Target, a DUF3870 domain-containing protein: MPVGGRRVKTYYIVGDAQVASNNPIQQQYGAFFVGLEVNVHGHIIEASCNAILPLTRDFVRRLLVGRNINDIEEICADVDRYYHGSSQRTIIVALKDAHKKYSSKIASQREN

Starting binder, a nanobody: EVQLVESGGGLVQAGGSLRLSCVASGISISNDILAWYRQPPGNERDWVATIIIFGTYYADSVKGRFTVSRDNAKNTLYLQMNSLEPEDTATYYCWDNDNKIWGQGTLVTVSS

Predicted complex (target, then binder):
């Protein structure tokens, strides 16, 4: 262990959203999620999601990496503005869930 | 063949400035998510700054002092570091998030 200092590391957070489907065979209990690697201050180091298309996964990653999850309203506004796919609302729900998990689990561990 | 090479590190007194460069060869880094990380002696690699198409983002400890930028024509990522403090002493690495490639690092030592 380092002496004289606290080591800051990253955390993995998964935001979940129920995917609504009108296809009975495709109905799923928790089909969409966004994974975020964040530091203790909420900076998003890496991001991924379970969208089917690689292009969609990459676009969502590009919307998120480098941002701070505490800026959740600004992030969600950009999803609304730039992401015009059928999963737009689902992505926003998953991101807000991730923010809630960050706030409750990780933000409380910040050194004062 | 494919590599990122950092340069511009060195010894500088507190309050001074340095400009780091990261030159890519074998790949294009145009429009990639690019970042600077640093590893203080005896510590883990920490995130410093990220540049994406939509903007630039910084760790709280470097905000206002460091500026990340890129020159797509030169295939080069930069980090301008001003008002350097002894706590900025580290090996600085560039990271291409799209290609998942690290540079080999350049040492910055800030003396009081």
């Amino acid at each position: 262990m380092p002496v004289g200092g606290r080591r800051v590391k990253t955390y993995y957070i998964v935001g979940d959203a129920q995917v609504a489907s009108n296809n009975p065979i495709q109905q799923q209990y928790g089909a969409f999620f966004v994974g975020l690697e964040v530091n203790v201050h909420g900076h998003i180091i890496e991001a991924s999601c379970n969208a089917i298309l690689p292009l969609t996964r990459d676009f969502v990653r590009r919307l998120l990496v480098g941002r701070n999850i505490n800026d959740i309203e600004e992030i969600c506004a950009d999803v609304d503005r730039y992401y015009h796919g059928s999963s737009q609302r689902t992505i926003i729900v998953a991101l807000k869930d991730a923010h809630k998990k960050y706030s409750s689990k990780i933000a409380s561990q910040r050194e004062n | 063949e494919v590599q990122l090479v950092e340069s511009g590190g060195g010894l500088v007194q507190a309050g001074g400035s340095l400009r780091l460069s990261c030159v890519a060869s074998g790949i294009s880094i145009s429009n990639d998510i690019l970042a600077w990380y640093r590893q203080p002696p005896g510590n883990e690699r920490d995130w410093v700054a990220t540049i994406i198409i939509f903007g630039t983002y910084y760790a709280d400890s470097v905000k206002g002092r460091f500026t990340v930028s890129r020159d797509n024509a030169k295939n080069t990522l930069y980090l301008q570091m001003n008002s350097l403090e002894p706590e900025d002493t580290a090996t600085y690495y560039c990271w291409d998030n799209d290609n998942k490639i690290w540079g080999q690092g350049t040492l910055v030592t800030v003396s009081s």

The site comprised the target's helical Arg61, Arg62 and Leu63, the following loop of Val65, Gly66 and Arg67, and the strand residues His43, Ile45 and Glu46. The binder's CDR1 and CDR2 lay against the helix and loop, while CDR3 met the charged side chains. Numbering is sequential along each chain and follows no antibody scheme. All structures and binding effects here are plausible computed estimates, not measurements.

## Mutant 1: Ile33Asn

Ile33Asn in CDR1 was predicted to be tolerated, and the starting design remained the reference. Isoleucine had rested against target Arg61, Arg62 and Val65. Asparagine instead hydrogen-bonded to the backbone of the latter two, and the binder shifted. New polar contacts may have offset the lost packing.

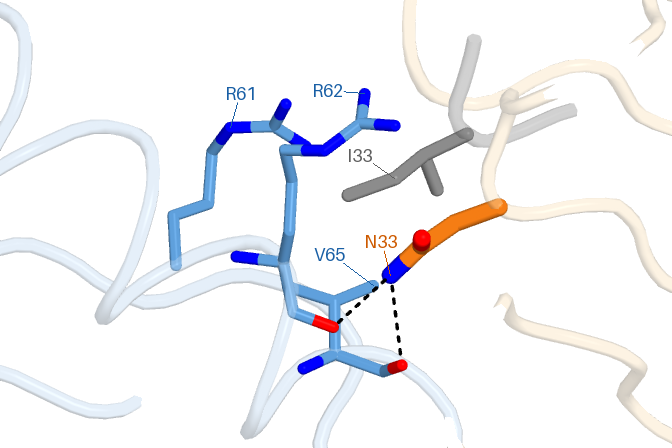
Ile33Asn, with the old side chain in gray, the new one in orange, and target Arg61, Arg62 and Val65 in blue. These views use one predicted model apiece and draw its polar contacts as dashes; some don't hold up in repeat predictions, and the text doesn't count them.

## Mutant 2: Asp98Glu

With Asp98Glu in CDR3, predicted affinity was far lower. Aspartate had formed salt bridges with target Arg61 and Arg62, whereas the mutant could not be placed reliably. Glutamate keeps the charge but adds a methylene group, which suggested that reach mattered here.

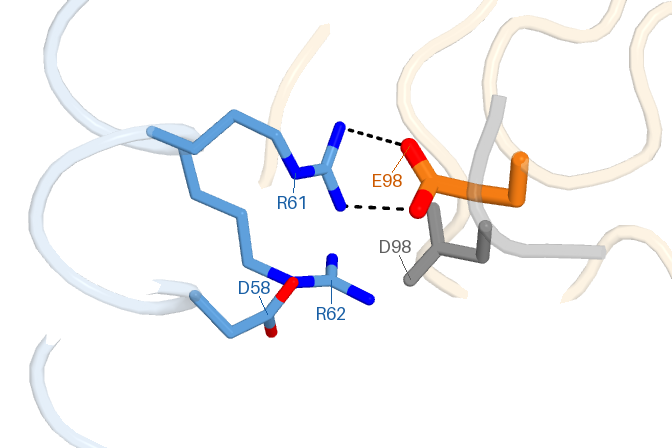
Asp98Glu with target Asp58, Arg61 and Arg62.

## Mutant 3: Ser28Thr, Ile52Lys, Asn97Ser

Together, Ser28Thr, Ile52Lys and Asn97Ser were predicted to be advantageous, and this mutant became the reference. In CDR2, Ile52 had only grazed the target, while Lys52 hydrogen-bonded to the backbone of target Arg62, Leu63 and Val65. Ser97 in CDR3 kept asparagine's hydrogen bonds to target Glu46 and Arg61 and added a backbone bond to Arg61. Position 28 in CDR1 made no lasting contact either way. No single mutation could be credited.

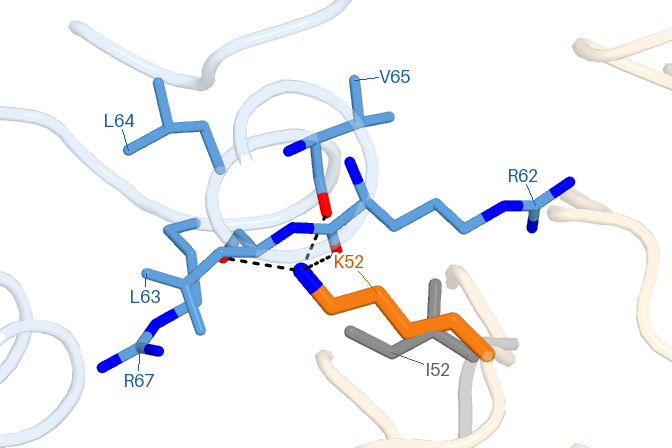
Ile52Lys with target Arg62, Leu63 and Val65.

## Mutant 4: Asp32Ser, Thr50Leu, Tyr57Arg

Combining Asp32Ser, Thr50Leu and Tyr57Arg lowered predicted affinity. Tyr57 in CDR2 had covered target Gly66 and Arg67 and hydrogen-bonded to the latter. Arginine still touched Arg67 but brought a like charge beside it. Leu50 retained threonine's contact with target Gly66, and Ser32 lost a faint one with target Arg62. Repulsion was a plausible cause, though it was not isolated.

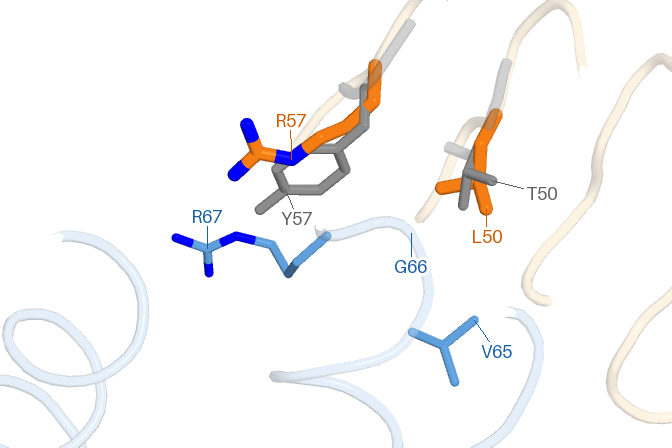
Tyr57Arg and Thr50Leu with target Val65, Gly66 and Arg67.

## Mutant 5: Ser97His

Ser97His left predicted affinity about the same and was not adopted. Histidine preserved the hydrogen bonds to target Glu46 and Arg61 and leaned on Arg61 and Val65, while binder Phe54 lost its hold on the helix. Position 97 apparently had room for a larger polar group.

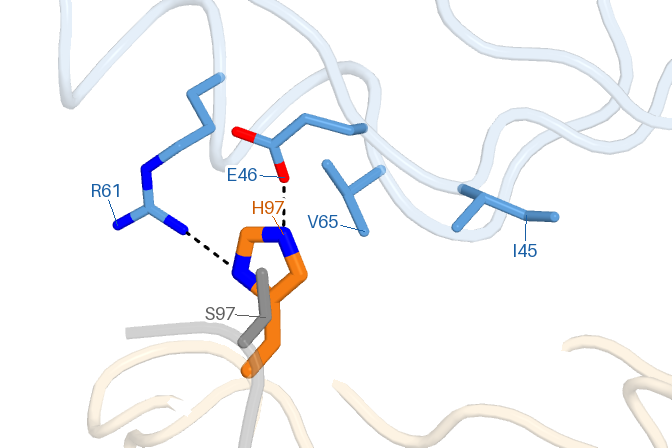
Ser97His with target Glu46, Arg61 and Val65.

## Mutant 6: Asp98Gln

Asp98Gln was predicted to be severely damaging. The salt bridges to target Arg61 and Arg62 gave way to a hydrogen bond to Arg61, and binder Asn31 and Phe54 lost their helix contacts. A neutral amide avoided the like charge of target Asp58, but pairing with the arginines seemed to be worth much more.

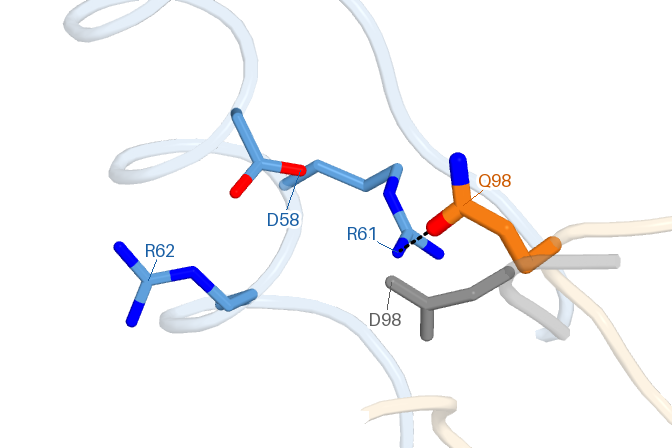
Asp98Gln with target Asp58, Arg61 and Arg62.

## Mutant 7: Ser97Gln

Predicted affinity was lower with Ser97Gln. Glutamine hydrogen-bonded to target Glu46 and the backbone of target Ile45, and touched Val65, but no longer bonded to Arg61. Asparagine, serine and histidine had each linked Glu46 and Arg61, so losing that link probably contributed.

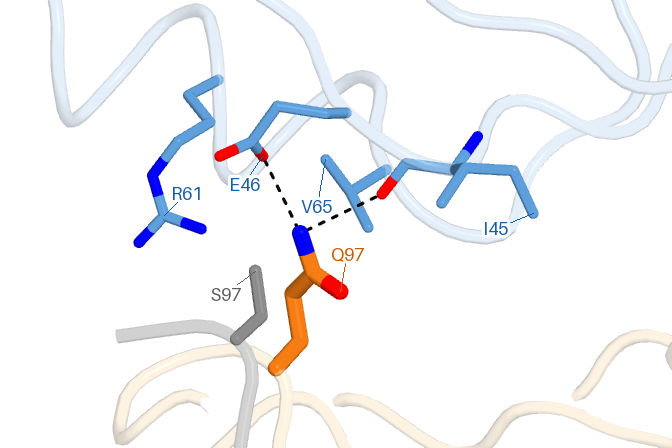
Ser97Gln with target Ile45, Glu46, Arg61 and Val65.

## Mutant 8: Phe54Ile

In CDR2, Phe54Ile was predicted to be tolerated, and the reference stood. The ring had lain against target Arg62 and Leu63, whereas isoleucine found no stable partner. New framework contacts, including binder Tyr37 and Trp47 against target Ile45, may have compensated.

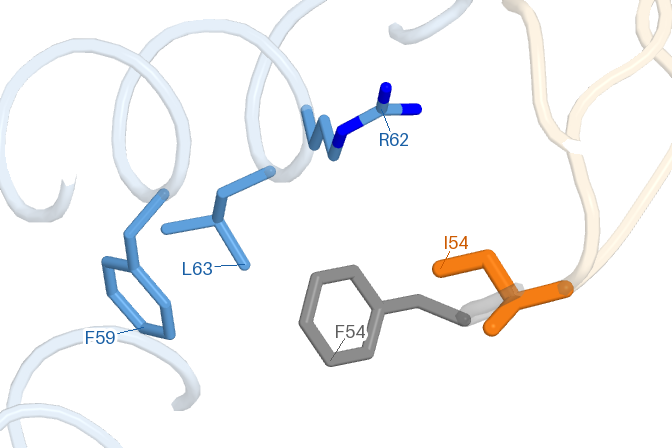
Phe54Ile with target Phe59, Arg62 and Leu63.

## Mutant 9: Asn31Glu

Asn31Glu in CDR1 made little difference to predicted affinity and was not kept. Asn31 had hydrogen-bonded through its backbone to target Arg62. Glutamate only brushed that arginine and formed no salt bridge, despite its complementary charge.

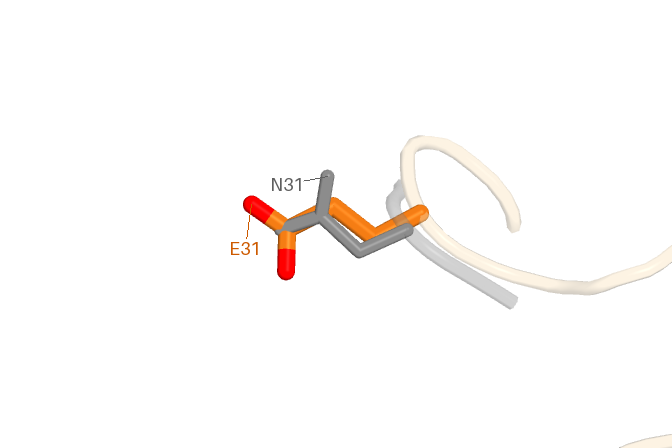
Close-up of Asn31Glu, with no target residue near enough to be drawn.

## Mutant 10: Ile33Leu, Phe54Tyr, Asp98Arg

The combination of Ile33Leu, Phe54Tyr and Asp98Arg was predicted to be highly damaging. All three original residues had contacted target Arg62, and the mutant yielded no dependable binding geometry. Reversing the charge beside target Arg61 and Arg62 was a likely problem, although the other mutations could have contributed.

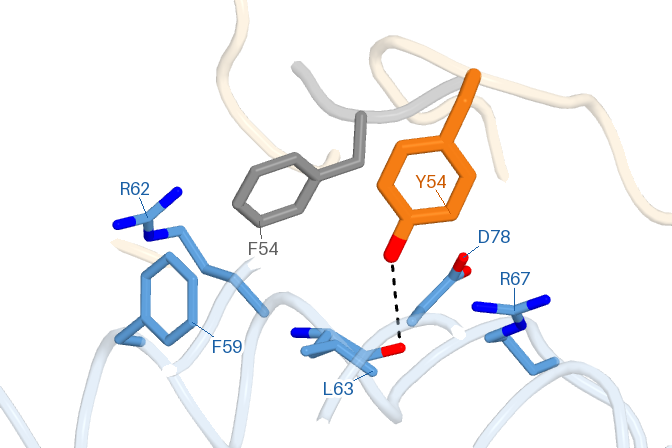
Phe54Tyr with target Phe59, Arg62 and Leu63.

## Mutant 11: Ile33Asn

Made in the current reference, Ile33Asn gave far lower predicted affinity. Isoleucine had sat against target Arg62 and Val65, and with asparagine the binder's placement became uncertain. The same mutation had been tolerated in the starting design. Perhaps Lys52, which now bonded to the backbone of those same residues, left asparagine no way to compensate.

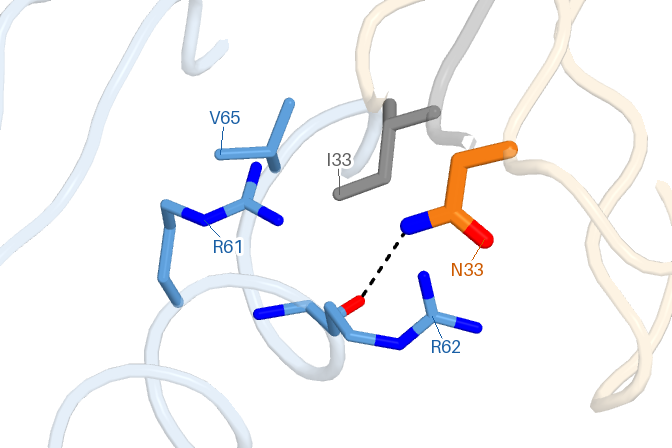
Ile33Asn with target Arg61, Arg62 and Val65.

## Mutant 12: Asn31Arg

Predicted affinity was higher with Asn31Arg, which was carried into a new reference. Arginine made the same backbone hydrogen bond to target Arg62 as asparagine had, so the contacts did not explain the gain.

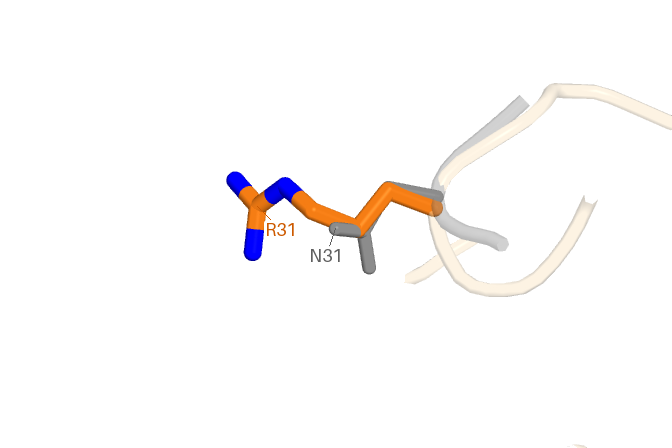
Close-up of Asn31Arg, with no target residue near enough to be drawn.

## Mutant 13: Thr50His, Tyr57Ala, Asp98Glu

Thr50His, Tyr57Ala and Asp98Glu together lowered predicted affinity sharply. Thr50 and Tyr57 had covered the target loop at Gly66, and Asp98 had paired with the helix arginines. No credible complex emerged for the mutant. Asp98Glu alone had done the same earlier, so little could be inferred about the other two.

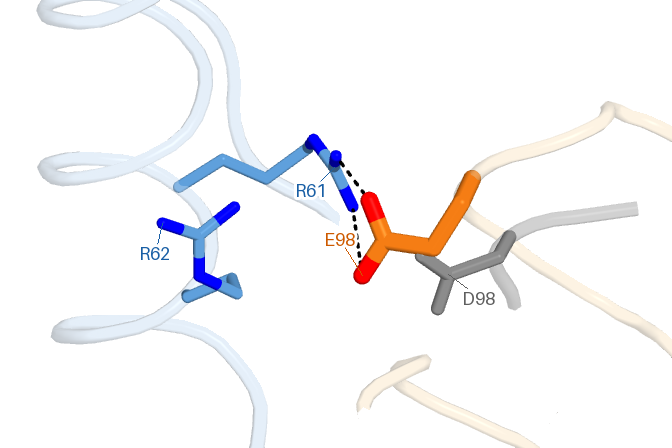
Asp98Glu with target Arg61 and Arg62.

## Mutant 14: Lys52Ser

Lys52Ser was predicted to be advantageous, and the reference took it on. Serine gave up lysine's hydrogen bonds to the target backbone and scarcely reached Arg62 and Val65. However, binder Ile33 gained contact with target Arg61, and binder Phe54 with target Phe59 and Tyr82. A small residue may have let these hydrophobic neighbours settle closer, while avoiding the cost of stripping water from a charge.

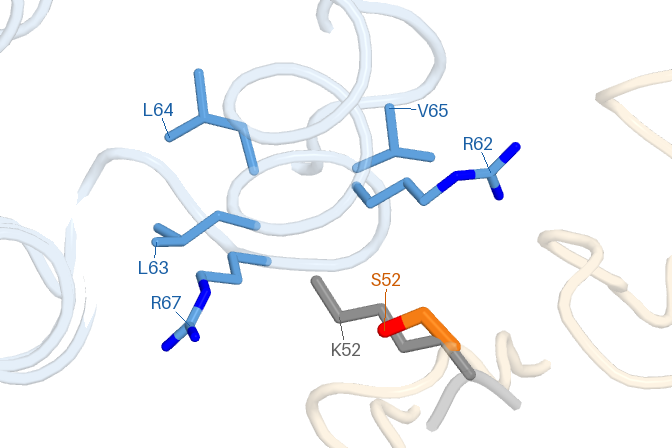
Lys52Ser with target Arg62, Leu63 and Val65.

## Mutant 15: Tyr57Thr

Tyr57Thr was predicted to be damaging. Threonine stayed against target Gly66 and hydrogen-bonded to its backbone, but lost tyrosine's contact with Arg67. Binder Ile33 also parted from target Arg61. The new bond apparently could not replace a broad ring lying across the loop.

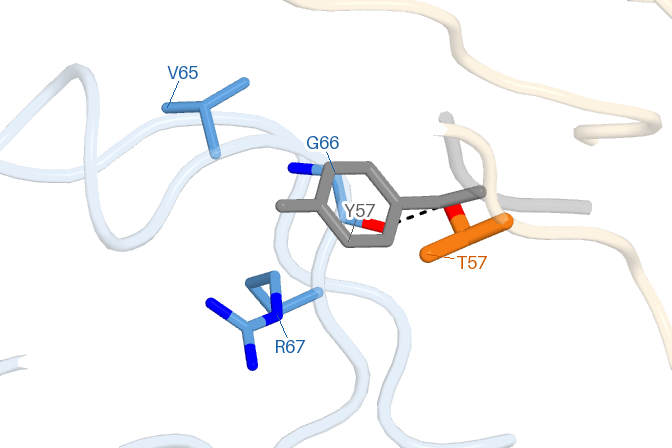
Tyr57Thr with target Val65, Gly66 and Arg67.

## Mutant 16: Tyr57Asp

With Tyr57Asp, predicted affinity was much lower. Packing against both target Gly66 and Arg67 disappeared, and the carboxylate sat near target Asp71 without pairing with Arg67. Binder Ile33 again lost target Arg61. Repulsion on top of lost packing could explain why aspartate fared worse than threonine.

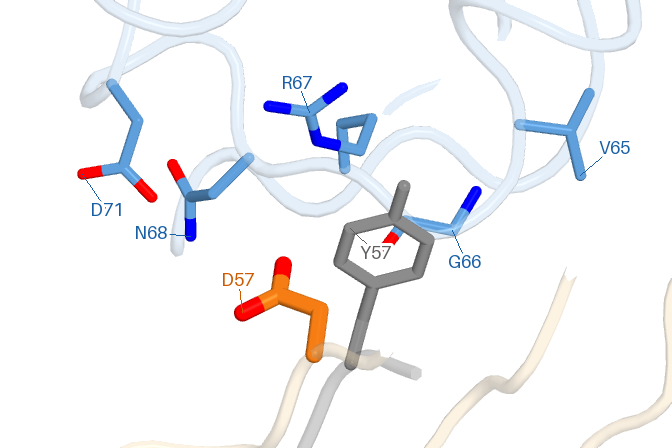
Tyr57Asp with target Gly66, Arg67 and Asp71.

## Mutant 17: Ser97Asn

Ser97Asn, a return to the starting residue, was predicted to be tolerated, and the reference kept serine. Asparagine lacked serine's backbone bond to target Arg61 but still hydrogen-bonded to both Glu46 and Arg61, which again pointed to that link as the useful feature.

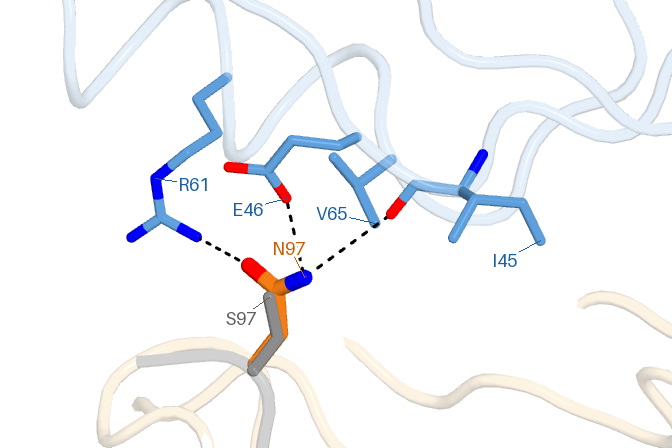
Ser97Asn with target Glu46, Arg61 and Val65.

## The final design and what the target wants

The best design overall was mutant 14: EVQLVESGGGLVQAGGSLRLSCVASGITISRDILAWYRQPPGNERDWVATISIFGTYYADSVKGRFTVSRDNAKNTLYLQMNSLEPEDTATYYCWDSDNKIWGQGTLVTVSS

It differed from the start by Ser28Thr, Asn31Arg, Ile52Ser and Asn97Ser. Its predicted affinity was far higher, and its interface was modelled with moderate confidence.

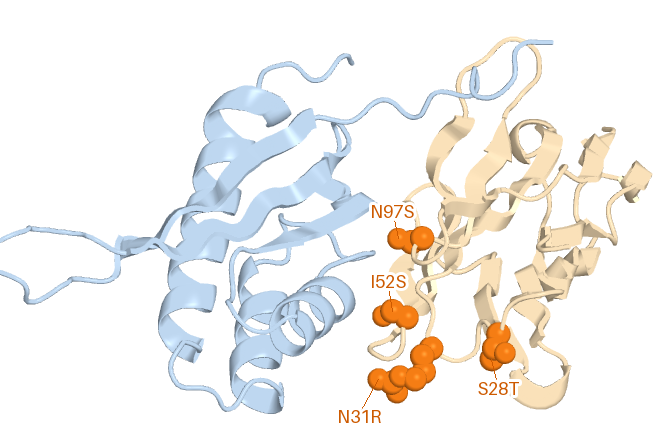
The final complex, with the target in pale blue, the binder in pale orange and the side chains changed from the start as orange spheres.

In CDR3, the predictions favored a short acidic side chain, Asp98, against target Arg61 and Arg62. Beside it they favored a polar residue at 97 able to bond to both target Glu46 and Arg61, whether serine, asparagine or histidine. Binder Lys100 also paired with Glu46 but was never varied.

Along the helix and loop, they favored hydrophobic Ile33 against target Val65 and the arginines, aromatic Tyr57 across target Gly66 and Arg67, and a small serine over lysine at 52. Arginine was preferred at 31 for no evident structural reason. Binder Phe54 ended among target Phe59, Leu63 and Tyr82, although it had been replaceable in an earlier reference.

The predictions argued against lengthening or neutralizing Asp98, putting glutamine at 97, or exchanging Tyr57 for a small or charged residue. A polar residue at 33 was risky, since its effect depended on the rest of the binder.